# Mutating a nanobody against a pyridoxamine 5'-phosphate oxidase-like protein

The target is a pyridoxamine 5'-phosphate oxidase-like protein from Microbacteriaceae.

Target sequence: MSDVESDPVALLTEEDCWALLERGALGRLAVAVDGVVDLYPVNYAVDRRRILFKTNPGTKLAALTVNRHVAFEIDGTDEQSAWSVVVKGEARPLETMAEQFDAERLPIVSWLPTAKSRVVVLVPTSVSGRGFLRGEEPDAAWY

Starting nanobody, numbered sequentially: DVQLQASGGGSVQAGGSLRLSCVASQNLSSFFLLGWYRQVPGSQRERVALIIANVIIYAGSVEGRFTISRDNAKNSIYLQMNNLKPEDSAVYYCRAASRENYWGQGTQVTVSS

Modelled complex:
Amino acid sequence: MSDVESDPVALLTEEDCWALLERGALGRLAVAVDGVVDLYPVNYAVDRRRILFKTNPGTKLAALTVNRHVAFEIDGTDEQSAWSVVVKGEARPLETMAEQFDAERLPIVSWLPTAKSRVVVLVPTSVSGRGFLRGEEPDAAWY
Amino acid sequence: DVQLQASGGGSVQAGGSLRLSCVASQNLSSFFLLGWYRQVPGSQRERVALIIANVIIYAGSVEGRFTISRDNAKNSIYLQMNNLKPEDSAVYYCRAASRENYWGQGTQVTVSS
Repeated sequence: MSDVESDPVALLTEEDCWALLERGALGRLAVAVDGVVDLYPVNYAVDRRRILFKTNPGTKLAALTVNRHVAFEIDGTDEQSAWSVVVKGEARPLETMAEQFDAERLPIVSWLPTAKSRVVVLVPTSVSGRGFLRGEEPDAAWY
Repeated sequence: DVQLQASGGGSVQAGGSLRLSCVASQNLSSFFLLGWYRQVPGSQRERVALIIANVIIYAGSVEGRFTISRDNAKNSIYLQMNNLKPEDSAVYYCRAASRENYWGQGTQVTVSS
């Protein structure tokens, strides 16, 4: 009778996950509407355990990140291993002047450096991370 | 069953150096995460340095002074600690993880002013 650990593959602590998030600069945002999933590469920064990224006004991404539950993912590999971190939460544009001023100091770069942009915040409801060794097939839950 | 044996601690004056070692009972290629943590009595254990696949991460308080490394031939993980400060005094624990987390028993570092 074993009830202490039901999934040993989730070996990254929340602290490990945020350490990895804080060193990265590019991730993937998944948004679902009516069963249709879109996936967007976004340049991001971390602030107070939140994910901040820029969108271009008028884009589908900008419209889809207004008070919507989303998932955000980063990963990495070397010759023998791989890892991933998934953040789930609610995305919304920054709403107040104070939030907007605070965000101006963050290094949220755009891959289109001359584009005007709006800052969106992802407020996490969960953070999880997994690692695995090279040659190990991911279980079916990952696909 | 994985065993980690940490060593290399001791007493040193501020500004000095120490090198910690951690020997694993199996090949380091069996782990996707290798790390060093430290703890003072009454506080939570804190991250000092990690190797996760292609990423090396340091706590801000030690970056530039400490270096984590590994020697696969010796199944060993190292922490080179330079320019030591009294606030670096703690028990240092090595960590190795795959599907399970494994911890060393700790080695004491004491830095006097």

Every structure here is modeled, and every binding effect is a prediction rather than a measurement.

## Variant 1: Tyr52, Trp54, Ser95

With tyrosine in place of the nanobody's Ile52, tryptophan in place of Asn54 and serine in place of Arg95, predicted binding is far worse than for the starting baseline. Originally, Ile52 rests against target Leu20 and Trp83, Asn54 meets target Asp78, and Arg95 forms a salt bridge with target Asp16. The variant has no reliable placement, so crowding and lost charge pairing are only possible causes.

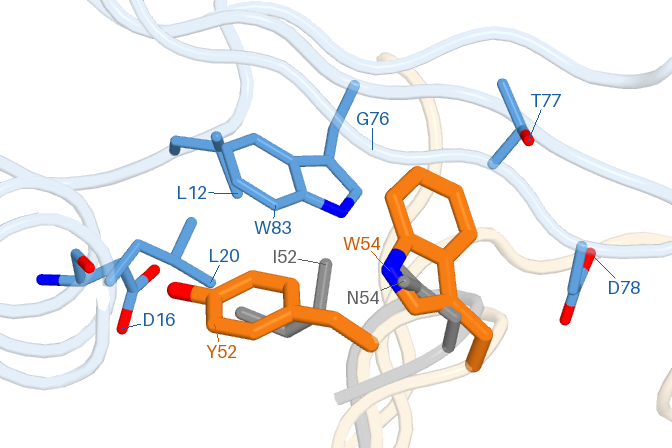
Tyr52 and Trp54, overlaid on the earlier pose near target Leu20, Asp78 and Trp83, with old side chains gray, new ones orange and target residues blue. In every panel, a dashed line is a polar contact in that particular model; a bond that most other predictions lack is treated as absent in the text.

## Variant 2: Tyr30, Ser95, Lys98

Tyrosine in place of Ser30, serine in place of Arg95 and lysine in place of Ser98 appear to compromise modeled binding. Lys98 pairs with target Glu136, but Ser95 cannot bridge to target Asp16, and binder Ile52 leaves target Trp83. Although binder Arg47 takes over Asp16, the new salt bridges apparently fail to compensate.

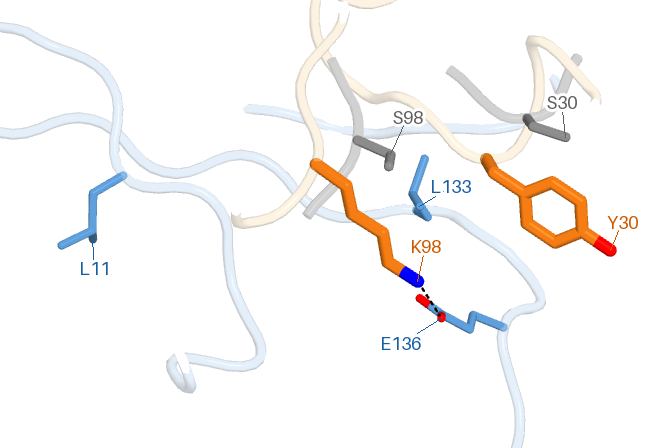
Lys98 and Tyr30 with target Leu11, Leu133 and Glu136.

## Variant 3: Glu29, Leu53, Glu57

Glutamate in place of Ser29, leucine in place of Ala53 and glutamate in place of Ile57 together underperform the baseline by a wide predicted margin. No dependable complex emerges. Ile57 normally covers target Ala19, Leu20 and Arg23, a largely nonpolar helical patch where burying a carboxylate could be costly.

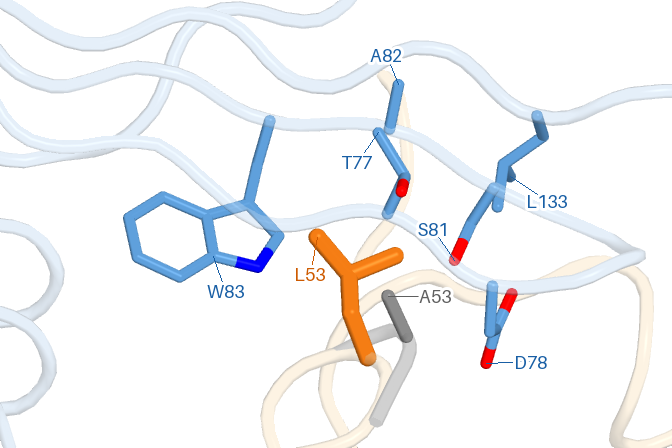
Leu53 with target Asp78, Ser81 and Trp83.

## Variant 4: Ser53, Trp55

The mutant with serine in place of Ala53 and tryptophan in place of Val55 looks like an improvement in predicted binding. The serine hydroxyl adds a hydrogen bond to target Ser81. Where valine reaches only target Arg23, the broad indole also covers Leu20, Gly24 and Trp83. Either mutation could contribute, and both enter the baseline.

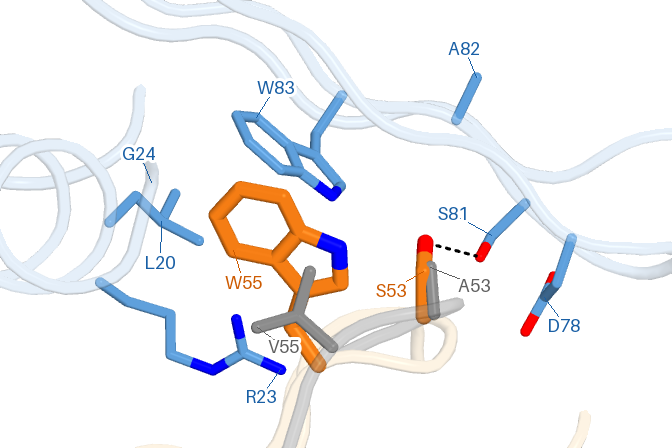
Trp55 and Ser53 with target Leu20, Arg23, Ser81 and Trp83.

## Variant 5: Pro54, Asn98

Versus this baseline, the variant with proline in place of Asn54 and asparagine in place of Ser98 is predicted to be the weaker binder. Pro54 gives up packing against target Asp78, while Asn98 only grazes the target. Binder Ser53 switches hydrogen-bond partners, and binder Ile56 loses its backbone bond to target Arg23, suggesting that proline reshapes CDR2.

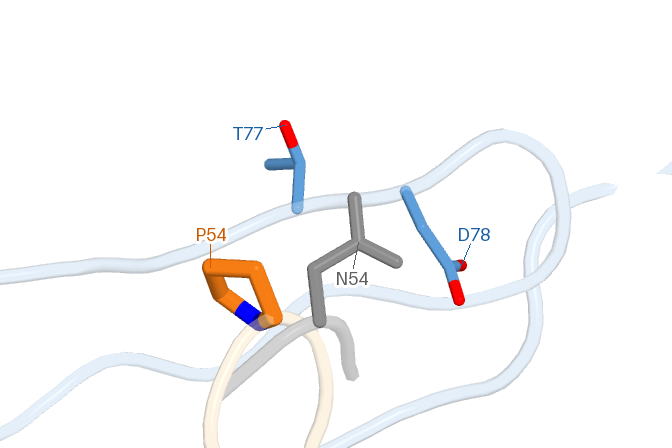
Pro54 with target Thr77 and Asp78.

## Variant 6: Ala30, Tyr32, Pro97

Alanine in place of Ser30, tyrosine in place of Phe32 and proline in place of Ala97 greatly hinder predicted binding. Of the replaced residues, only Phe32 makes substantial contact, against target Leu12, Gly131 and Leu133. A buried hydroxyl or a constrained CDR3 might be responsible, but there is no trustworthy pose to examine.

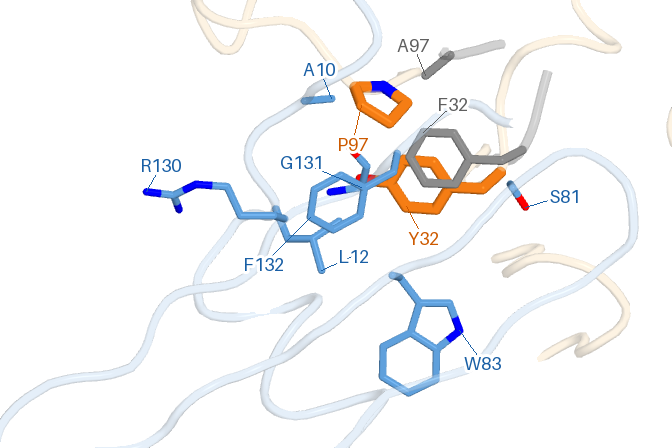
Tyr32 and Pro97 with target Ala10, Leu12 and Gly131.

## Variant 7: Asp53, Val55

With aspartate in place of Ser53 and valine in place of Trp55, the target is expected to be bound far less well. The model finds no convincing arrangement. Removing the indole presumably sacrifices packing, while Asp53 would put a negative charge beside target Asp78.

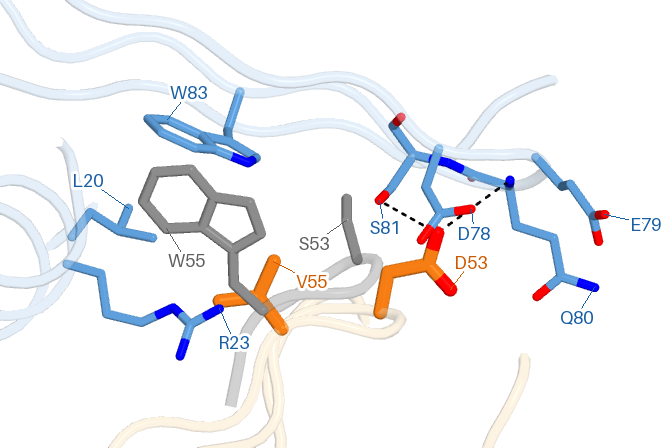
Asp53 and Val55 with target Arg23, Asp78 and Trp83.

## Variant 8: Tyr98

Tyrosine in place of Ser98 appears to boost modeled binding. Serine merely brushes target Ala10, whereas tyrosine lies against Ala10, Phe132 and Leu133 and hydrogen-bonds to the target backbone at Pro8 and Leu133. This lone mutation earns the credit, probably because it both covers nonpolar surface and satisfies backbone polar groups. Tyr98 joins the baseline.

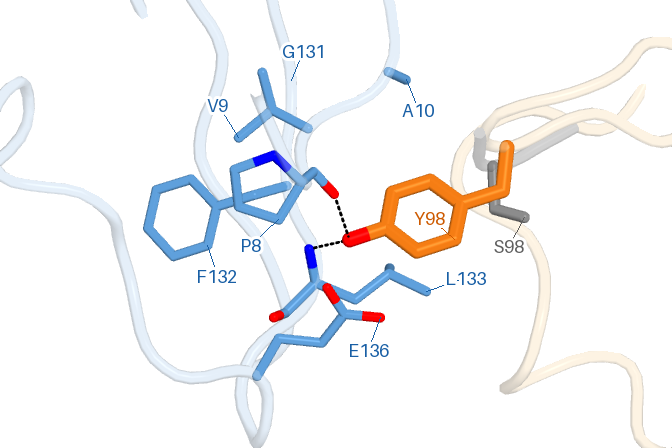
Tyr98 with target Pro8, Ala10, Phe132 and Leu133.

## Variant 9: Leu29, Leu32, Met57

Leucine in place of Ser29, leucine in place of Phe32 and methionine in place of Ile57 outperform the baseline in the prediction, and all are carried forward. Leu29 remains peripheral, and Met57 keeps isoleucine's partners. Leu32 retains target Gly131 and Leu133 but releases Ser81, Trp83 and Leu12, the last now met by binder Leu33. These contacts do not clearly explain the gain.

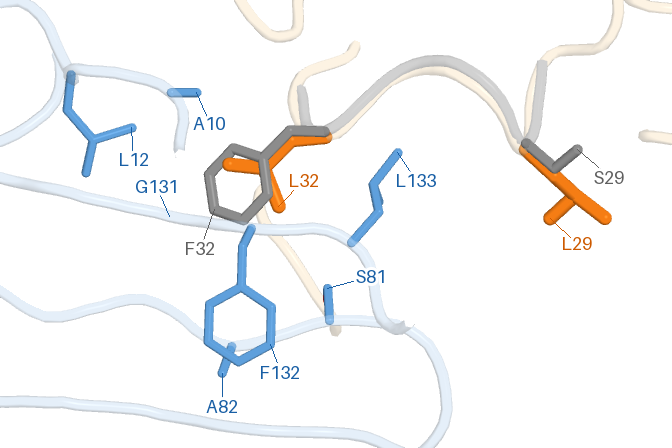
Leu32 and Leu29 with target Leu12, Gly131 and Leu133.

## Variant 10: Tyr32, Asp54, Val55

The mutant with tyrosine in place of Leu32, aspartate in place of Asn54 and valine in place of Trp55 looks like a large step backward in predicted binding. Position 32 loses target Leu133, position 54 shifts off target Asp78, and position 55 loses target Gly24. Binder Leu33 also loses packing, and binder Arg47 its salt bridge to target Glu22. Repulsion between aspartates may contribute to this widespread disturbance.

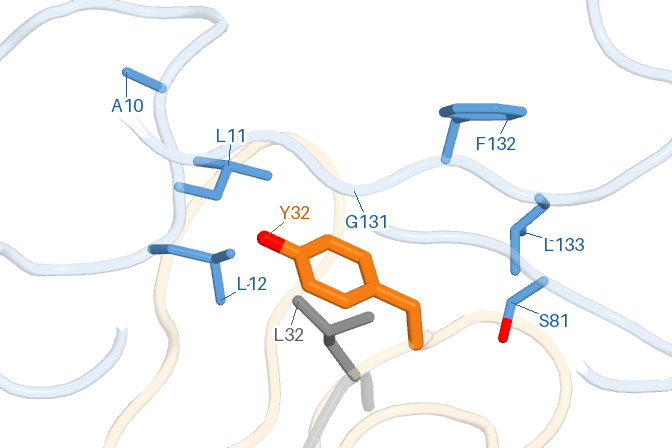
Tyr32 with target Leu12, Gly131 and Leu133.

## Variant 11: Thr30, Lys53

Versus the baseline, the variant with threonine in place of Ser30 and lysine in place of Ser53 is computed to be much the weaker binder. Thr30 stays marginal. Lys53 loses serine's hydrogen bonds to target Asp78 and Ser81, and binder Ile52 and Trp55 both shed contacts. Lysine's length may outweigh any attraction to Asp78.

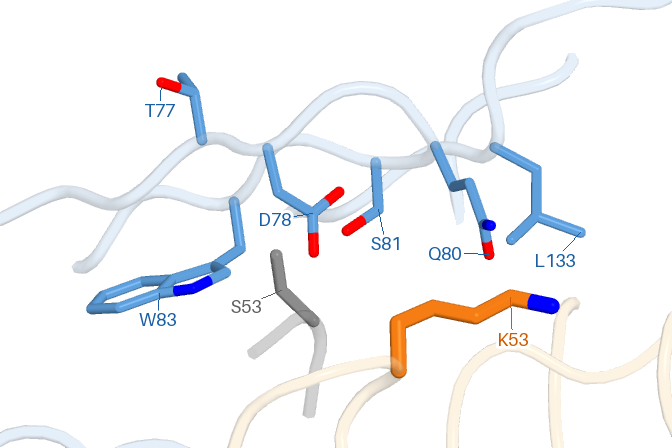
Lys53 with target Asp78, Ser81 and Leu133.

## Variant 12: Met31, Gln32, Val98

Methionine in place of Phe31, glutamine in place of Leu32 and valine in place of Tyr98 severely hinder predicted binding. Leu32 and Tyr98 both normally cover target Leu133, which a polar amide and a short valine would plausibly do poorly. The variant's own contacts cannot be reliably assigned.

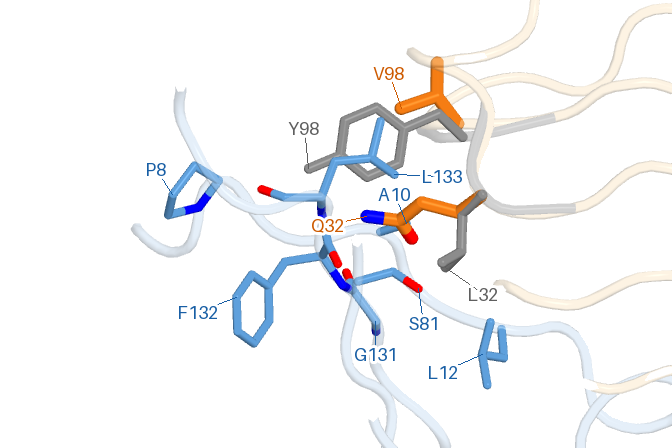
Gln32 and Val98, overlaid on the earlier pose near target Ala10, Gly131 and Leu133.

## Variant 13: Val55, Ser98

With valine in place of Trp55 and serine in place of Tyr98, predicted binding falls far below the baseline. Valine keeps only target Leu20, serine scarcely reaches target Ala10 and Leu133, and binder Arg47 loses target Ala19 and Glu22. This double reversion supports the idea that the aromatic rings act as anchors.

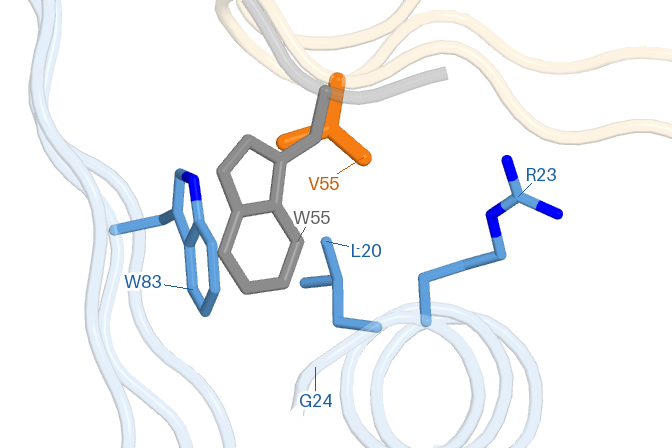
Val55 with target Leu20, Arg23, Gly24 and Trp83.

## Variant 14: Ala29, Ile32, Arg53

Alanine in place of Leu29, isoleucine in place of Leu32 and arginine in place of Ser53 appear to compromise modeled binding severely. No credible pose results. Like lysine, arginine may be too long for serine's site between target Asp78 and Ser81, though its effect is not isolated.

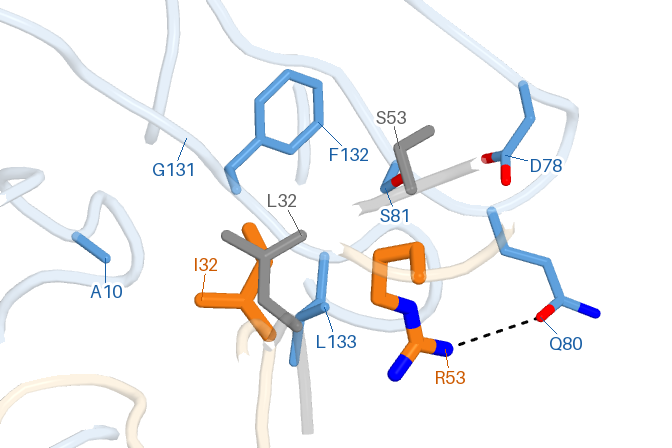
Ile32 and Arg53 with target Asp78, Ser81 and Leu133.

## Variant 15: Ile30

Isoleucine in place of Ser30 roughly matches the baseline in predicted binding and is not kept. Both side chains only skim target Leu133, so the added hydrophobic bulk probably buries little surface.

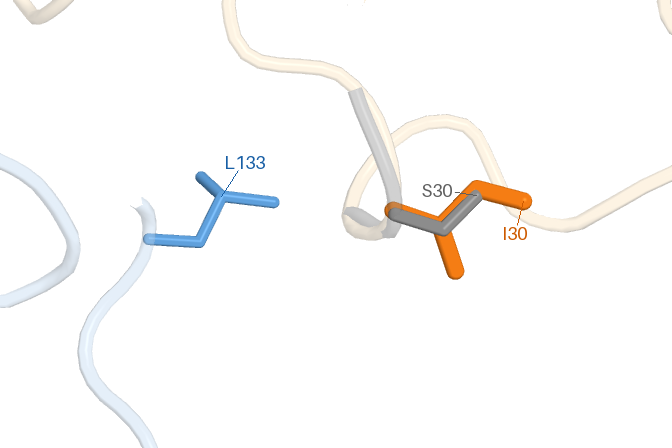
Ile30 with target Leu133.

## Variant 16: Ile32, Pro52, Gly53

The mutant with isoleucine in place of Leu32, proline in place of Ile52 and glycine in place of Ser53 looks like a major setback in predicted binding. Its placement is uncertain. Glycine lacks the hydroxyl for bonding near target Asp78 and Ser81, and proline may distort the segment facing target Leu20 and Trp83.

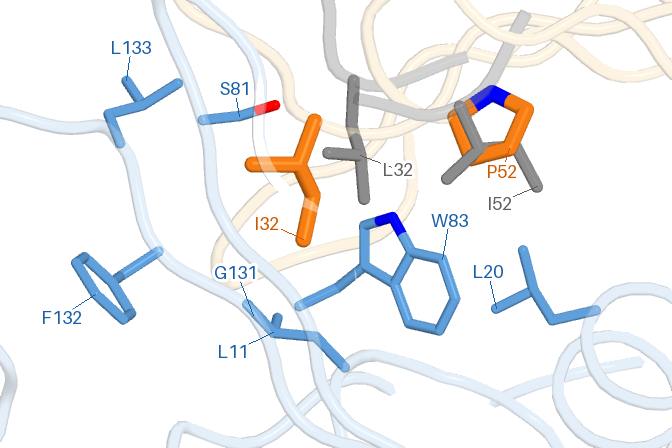
Ile32 and Pro52 with target Leu20, Trp83 and Leu133.

## Variant 17: Tyr54, Leu55, Met98

Versus the baseline, the variant with tyrosine in place of Asn54, leucine in place of Trp55 and methionine in place of Tyr98 is predicted to bind more weakly. Tyr54 and Met98 still make ample contact, but the hydrogen bonds to target Asp78 and Leu133 disappear. Leu55 misses target Leu20 and Gly24. The remaining packing apparently cannot offset these losses.

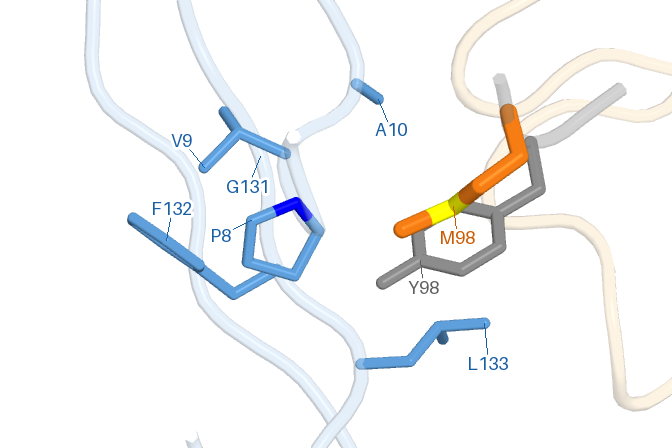
Met98 with target Val9, Ala10, Phe132 and Leu133.

## The design with Leu29, Leu32, Ser53, Trp55, Met57 and Tyr98

The best design is variant 9, which inherits the mutations of variants 4 and 8. Its interface is confidently modeled, and it is predicted to bind far better than the starting nanobody.

Final sequence: DVQLQASGGGSVQAGGSLRLSCVASQNLLSFLLLGWYRQVPGSQRERVALIISNWIMYAGSVEGRFTISRDNAKNSIYLQMNNLKPEDSAVYYCRAAYRENYWGQGTQVTVSS

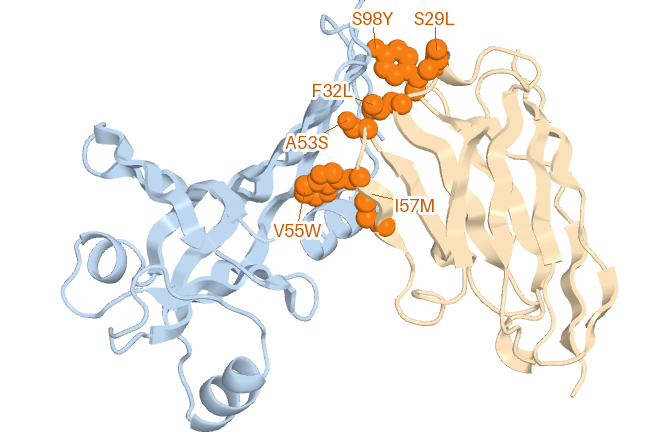
The final complex, with the target pale blue, the binder pale orange and side chains that differ from the start as orange spheres.

The predictions favor two aromatic anchors on the binder: Trp55 across target Leu20, Arg23, Gly24 and Trp83, and Tyr98 against target Ala10, Phe132 and Leu133, with a hydrogen bond to the backbone. Only Tyr98's benefit is isolated by a single mutation.

They also favor compact, neutral, polar Ser53 and Asn54 beside target Asp78, and nonpolar side chains at binder positions 32, 52 and 57. Binder Arg95 and Arg47 supply positive partners for target Asp16 and Glu22, while binder position 30 seems to offer little.

The changes to avoid, all inferred from combined mutations, are bulk or charge at binder position 53, polar groups at 32, proline in CDR2, replacement of Asn54 or Arg95, and shrinking either anchor.